# Editing a nanobody against archaeal ribosomal protein uS19

The target, small ribosomal subunit protein uS19 from Archaea: MMKDKVFKFRGKTMEELTKMTNEEFALLLNSRKRRSLLRLNRHDSKKILEKVDSGKSKLRTHSRTTVITPKLVGKTIEVYNGQKFIPVKITEEMLGYYLGEFSQTRRIASHKGIGVGATKSSKNQGKK

The starting nanobody: DVQLVESGGGLVQPGGSLRLSCAASGRTSDISLMGWFRQAPGKAREFVVAIGLFGGTYDAVSLEGRFTISRDNAKNTVYLQINSLRPEDTAVYYCASVLKGGPPSRIRNFEPDYWGQGTLVTVSS

Modelled complex:
Amino acid sequence: MMKDKVFKFRGKTMEELTKMTNEEFALLLNSRKRRSLLRLNRHDSKKILEKVDSGKSKLRTHSRTTVITPKLVGKTIEVYNGQKFIPVKITEEMLGYYLGEFSQTRRIASHKGIGVGATKSSKNQGKK
Amino acid sequence: DVQLVESGGGLVQPGGSLRLSCAASGRTSDISLMGWFRQAPGKAREFVVAIGLFGGTYDAVSLEGRFTISRDNAKNTVYLQINSLRPEDTAVYYCASVLKGGPPSRIRNFEPDYWGQGTLVTVSS
């Protein structure tokens, strides 16, 4: 809990945001995210949003392109990363992002093995 | 890698305003959150304000809204508008960034991946 910080999204407090419908929240997003959120024929995204609305406690999805809405804040959702489900605790700063952006570590794209050869910072090598 | 370059610091009178800029270069498409910290003489570095890609902002409660952040994603630049400057705002102001793809805690806790060199703001008393 970050008690020393005030979060707002497009000028709205979390109290205001949690009172919005998905249709209302979509108006605060860019066109791509708005269309993605409002697209009713996306089965996986629709399913996870419905599970959250119904109060289910075990939340899991393959839909990495589900837009994070205020209703998801405070939930933990297991999001598939191509190999396994990664638990993602949803917090307010994640609003407007896709779920899949948080379902992997920065280096783990596991296609690099343990991520040893392509570290994010080459300036650490050779200094010792 | 990401490079962050601050500008706009300087000497200002109480009640004045300053606009700081922080330009990012390098792997800028990997940046998700940018923001500002400051360190006053003899004090710990403290959070000021941050802004995400989609319009989420965080402000430190103690600064009572005098600090406004904006972001120009096309230029990979954030701006810090500081109004009604007071002597206690004298500090080195640091730009910082958080990359995409890390654990959510880095965004939530403002654990920057990269820091700028800092720009000094001095408010004369």

The site combines a strand, target K5 to F9, with a helix-and-loop surface around target E93, Y97 and F102. Initially, the binder's CDR2 pairs with the strand, while CDR3 lies against the helices.

Numbering runs sequentially along each chain, without an antibody scheme. Every structure and outcome here is a computed prediction, not a laboratory measurement. Each variant is compared with the parent sequence, the best design so far.

## G to L at position 102, R to Y at position 108

Is this pair expected to enhance or reduce affinity?

Prediction: Expected to reduce it.

Binder R108 rests against target T91 and E93, while binder G102 only grazes the target. The variant cannot be placed reliably, so neither edit can be singled out.

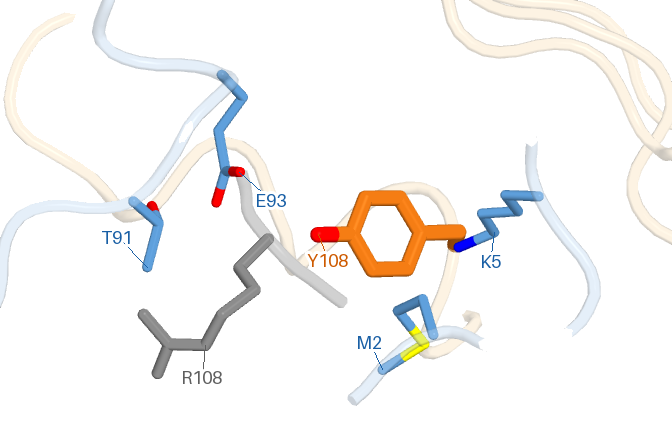
R to Y at position 108, overlaid on the parent pose near target T91 and E93, with old side chains gray, new orange and target residues blue. In every panel, a dashed line is a polar contact in that particular model; only those that persist from model to model count as bonds in the text.

## G to Y at position 55, Y to L at position 58, F to P at position 110

Is their effect on affinity positive, negative or null?

Prediction: Strongly negative.

In the parent sequence, G55 shares a backbone hydrogen bond with target R10, Y58 hydrogen-bonds to target E93, and F110 contacts target K5. No dependable pose emerges, but leucine's lack of a hydroxyl may contribute.

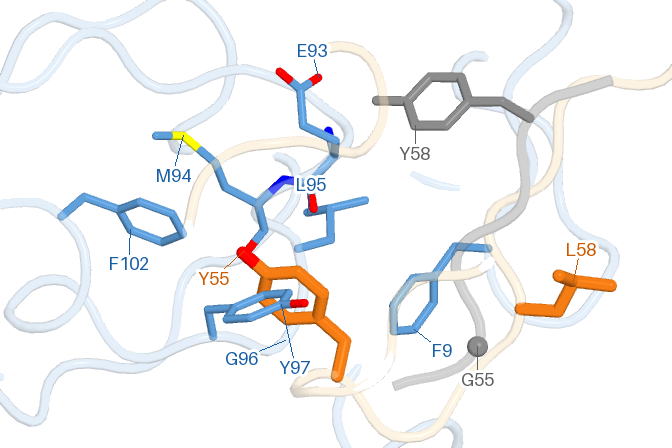
New binder residues Y55 and L58, overlaid on the parent pose near target F9, E93 and Y97.

## G to T at position 55, L to F at position 99, D to N at position 113

Which category fits: affinity-enhancing, affinity-reducing or affinity-neutral?

Prediction: Sharply affinity-reducing.

Of the replaced residues, only G55 steadily contacts the target. The new pose is uncertain, though branched threonine may disturb the backbone pairing.

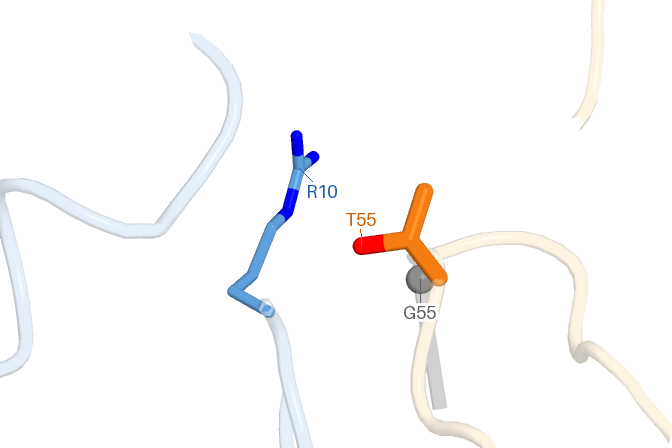
G to T at position 55, beside target R10.

## L to R at position 53, G to L at position 101

True or false: would these edits favor binding relative to the parent sequence?

Prediction: True. Both are carried forward.

Binder position 53 brushes target Y97 either way. Where glycine offered little, binder L101 meets target Y97 and F102, plausibly burying aromatic surface. The pose shifts, separating binder P104 from target F102 and loosening binder R108 from target E93.

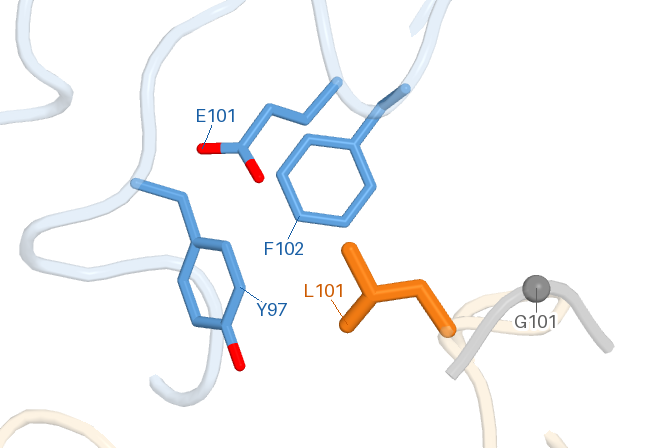
G to L at position 101 near target Y97, E101 and F102, with the old binder overlaid on the new pose.

## F to L at position 54, G to P at position 55, Y to L at position 58

Are these edits likely to harm binding?

Prediction: Yes, likely very harmful.

Binder F54 covers target F9, G96 and Y97, and binder Y58 bonds to target E93. The variant has no trustworthy pose; proline, rigid and lacking an amide hydrogen, may disrupt the strand pairing.

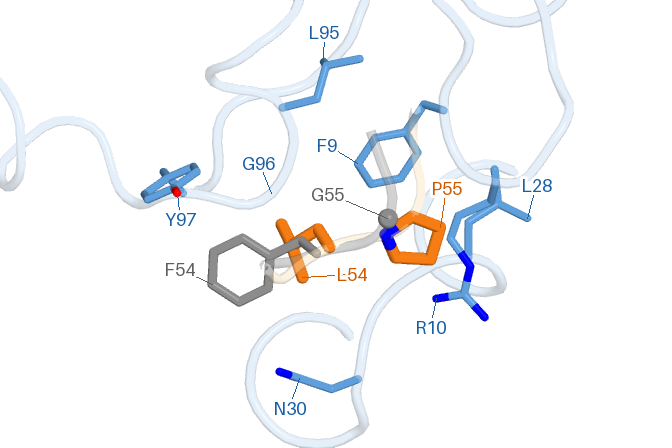
New binder residues L54 and P55, overlaid on the parent pose near target F9, R10 and Y97.

## S to I at position 32, F to V at position 54, G to A at position 55

Should we expect enhanced or reduced affinity?

Prediction: Reduced.

In a shifted pose, binder I32 gains contacts around target Y97, binder V54 keeps phenylalanine's partners, and binder K100 forms a salt bridge with target E101. Yet binder A55 loses the backbone bond to target R10, which may outweigh those gains.

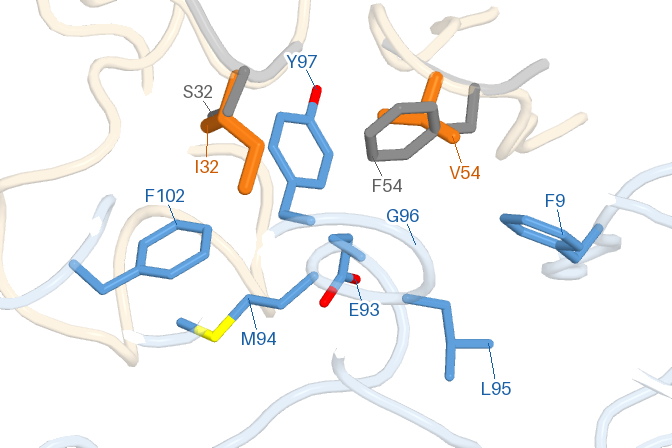
New binder residues I32 and V54 near target F9, Y97 and F102, with the old binder overlaid on the new pose.

## F to M at position 54, K to G at position 100, R to Y at position 108

Is the effect on affinity positive, negative or null?

Prediction: Positive. All three join the parent sequence.

Flexible M54 may fit target F9, G96 and Y97 more comfortably than phenylalanine. Binder Y108, replacing a loosely engaged arginine, reaches target M1 and M2 and makes a backbone hydrogen bond to target E93. Binder position 100 stays unengaged, while neighboring L101 gains target E101. The credit cannot be divided.

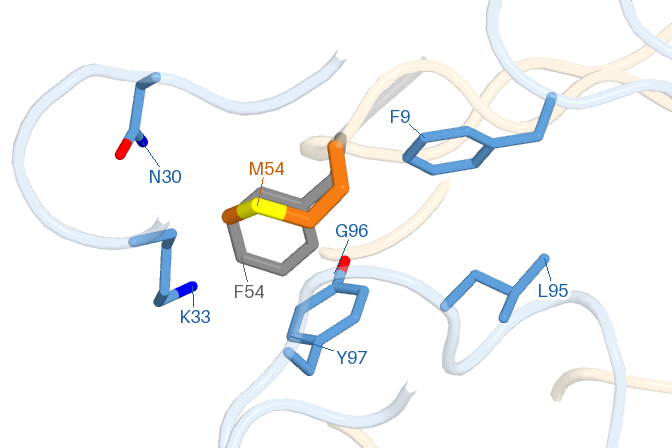
F to M at position 54, near target F9, G96 and Y97.

## R to M at position 53, T to W at position 57

Is this variant affinity-enhancing, affinity-reducing or affinity-neutral?

Prediction: Strongly affinity-reducing.

The pose moves, and binder position 53 loses its backbone bond to target Y97. Binder W57 keeps the backbone pairing with target K8 but lacks threonine's additional hydrogen bond there. Added packing apparently fails to compensate.

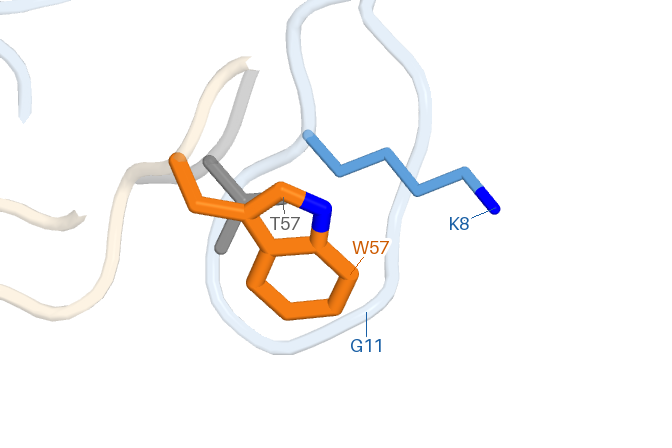
T to W at position 57, near target K8 and G11.

## M to F at position 54, L to G at position 101, Y to R at position 108

True or false: would restoring these starting residues favor binding?

Prediction: False; it would greatly disfavor binding.

Glycine gives up leucine's contacts with target Y97, E101 and F102, and the shifted binder loses T57's extra bond. Binder R53 and R108 gain salt bridges, which seemingly cannot offset those losses.

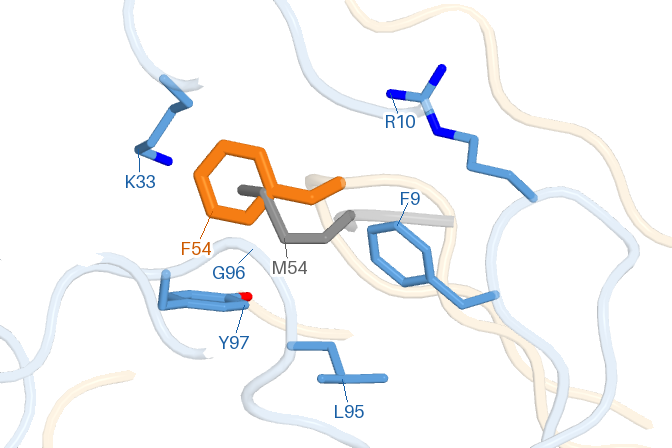
M to F at position 54, near target R10, G96 and Y97.

## P to T at position 103, P to L at position 104, Y to R at position 108

Is this combination likely to harm binding?

Prediction: No, likely neutral. The parent sequence stays.

Despite a shift, binder position 103 remains free and 104 still touches target M94. Binder R108 trades target M1 and M2 for T91 and E93, perhaps an even exchange.

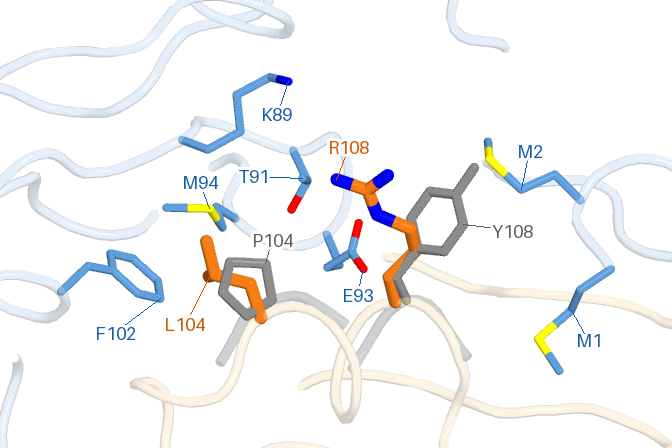
New binder residues L104 and R108, near target M2, E93 and M94.

## M to F at position 54, L to F at position 101

Are two phenylalanines expected to enhance or reduce affinity?

Prediction: Expected to reduce it.

Binder F54 adds a backbone bond to target R10, and binder F101 exchanges target E101 for E93 and M94 as the pose moves. These contacts do not explain the decline; rigid rings may simply fit less well.

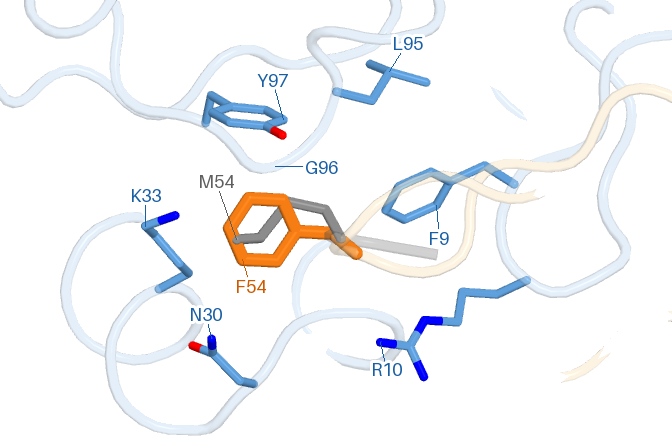
M to F at position 54, near target F9, R10 and Y97.

## M to Y at position 54, G to M at position 55, Y to R at position 58

Is their effect on affinity positive, negative or null?

Prediction: Strongly negative.

No convincing pose is found. Binder G55's bond to target R10 and binder Y58's fit against target F7 and E93 are plausible casualties.

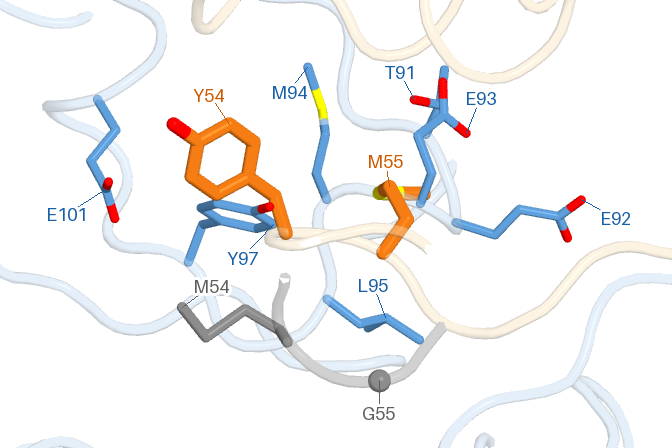
New binder residues Y54 and M55, overlaid on the parent pose, with target E93, M94 and Y97.

## I to A at position 107, Y to R at position 108

How would you categorise this pair: enhancing, reducing or neutral?

Prediction: Roughly affinity-neutral. Neither edit is kept.

The pose shifts, and both positions lose steady contact, including with target E93. Those contacts therefore seem dispensable.

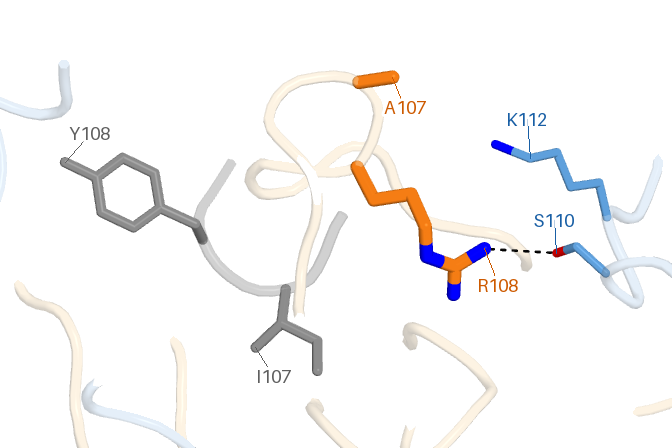
New binder residues A107 and R108 with target S110 and K112, the old binder overlaid on the new pose.

## M to Q at position 54, G to D at position 55

True or false: would these polar residues favor binding?

Prediction: False; they would disfavor it.

Binder Q54 hydrogen-bonds to target K33 but leaves target F9. Binder D55 replaces the backbone bond to target R10 with a salt bridge, possibly a poor trade given the cost of shedding water.

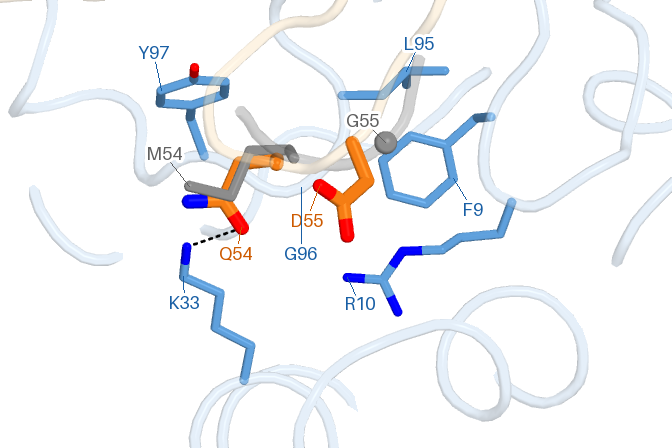
New binder residues Q54 and D55, near target F9, R10 and K33.

## S to D at position 32, G to L at position 52, G to L at position 102

Are these edits likely to harm binding?

Prediction: No, likely beneficial. All three are carried forward.

Binder S32 and G52 only skim target Y97. Now D32 hydrogen-bonds to that tyrosine, as suits a carboxylate, and L52 leans on target E93. Either may help, although binder M54 loses target F9. Binder L102 makes no lasting contact.

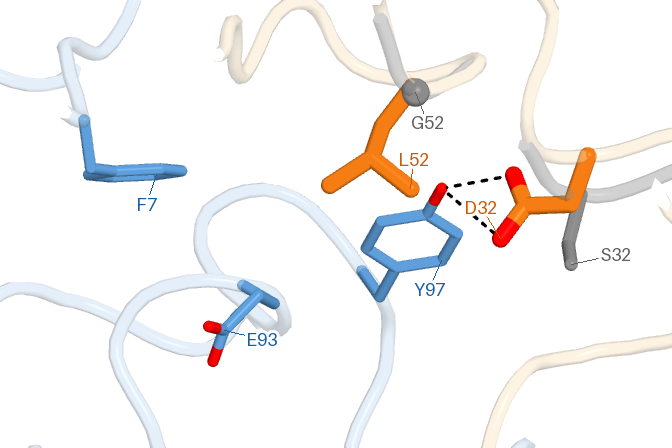
New binder residues D32 and L52, near target F7, E93 and Y97.

## P to T at position 103, P to L at position 104, S to K at position 105

Is this variant expected to enhance or reduce affinity?

Prediction: Neither. The parent sequence stands.

Binder positions 103 and 105 remain unengaged, while 104 moves from target T91 and M94 to E93, apparently with little consequence.

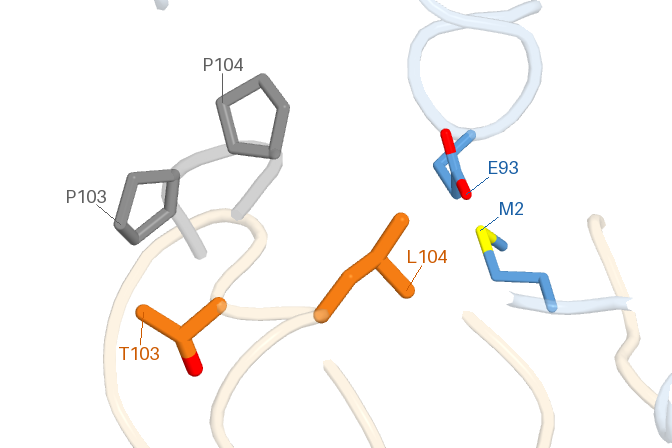
New binder residues T103 and L104 with target M2 and E93, the old binder overlaid on the new pose.

## What the target wants

The best design, predicted to bind far better than the start: DVQLVESGGGLVQPGGSLRLSCAASGRTSDIDLMGWFRQAPGKAREFVVAILRMGGTYDAVSLEGRFTISRDNAKNTVYLQINSLRPEDTAVYYCASVLGLLPPSRIYNFEPDYWGQGTLVTVSS

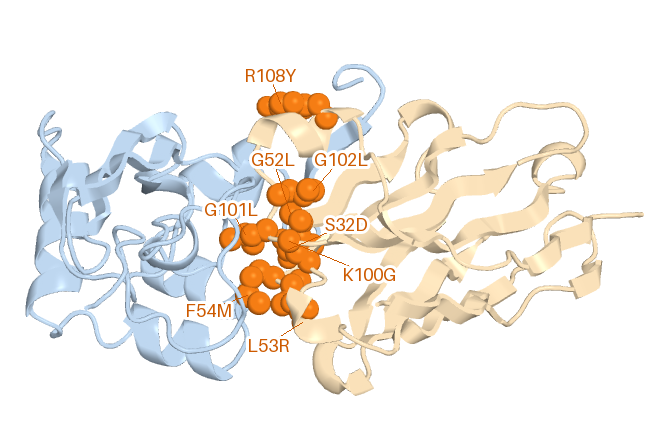
The final complex, with the target pale blue, the binder pale orange and changed side chains as orange spheres.

This binder carries D32, L52, R53, M54, G100, L101, L102 and Y108. None was tested alone, so individual roles are inferred.

The predictions favor intact backbone pairing of binder G55, T57, D59 and V61 with target R10, K8, V6 and D4, plus binder Y58's ring and hydroxyl at target F7 and E93. Around target Y97, they favor nonaromatic hydrophobic side chains at binder positions 52, 54 and 101, and a hydrogen-bond acceptor at 32. Binder positions 103 to 105, 107 and 108 appear more forgiving.

They disfavor replacing binder G55 or Y58, placing tryptophan at 57, or giving 101 glycine or phenylalanine, even when new contacts appear in return.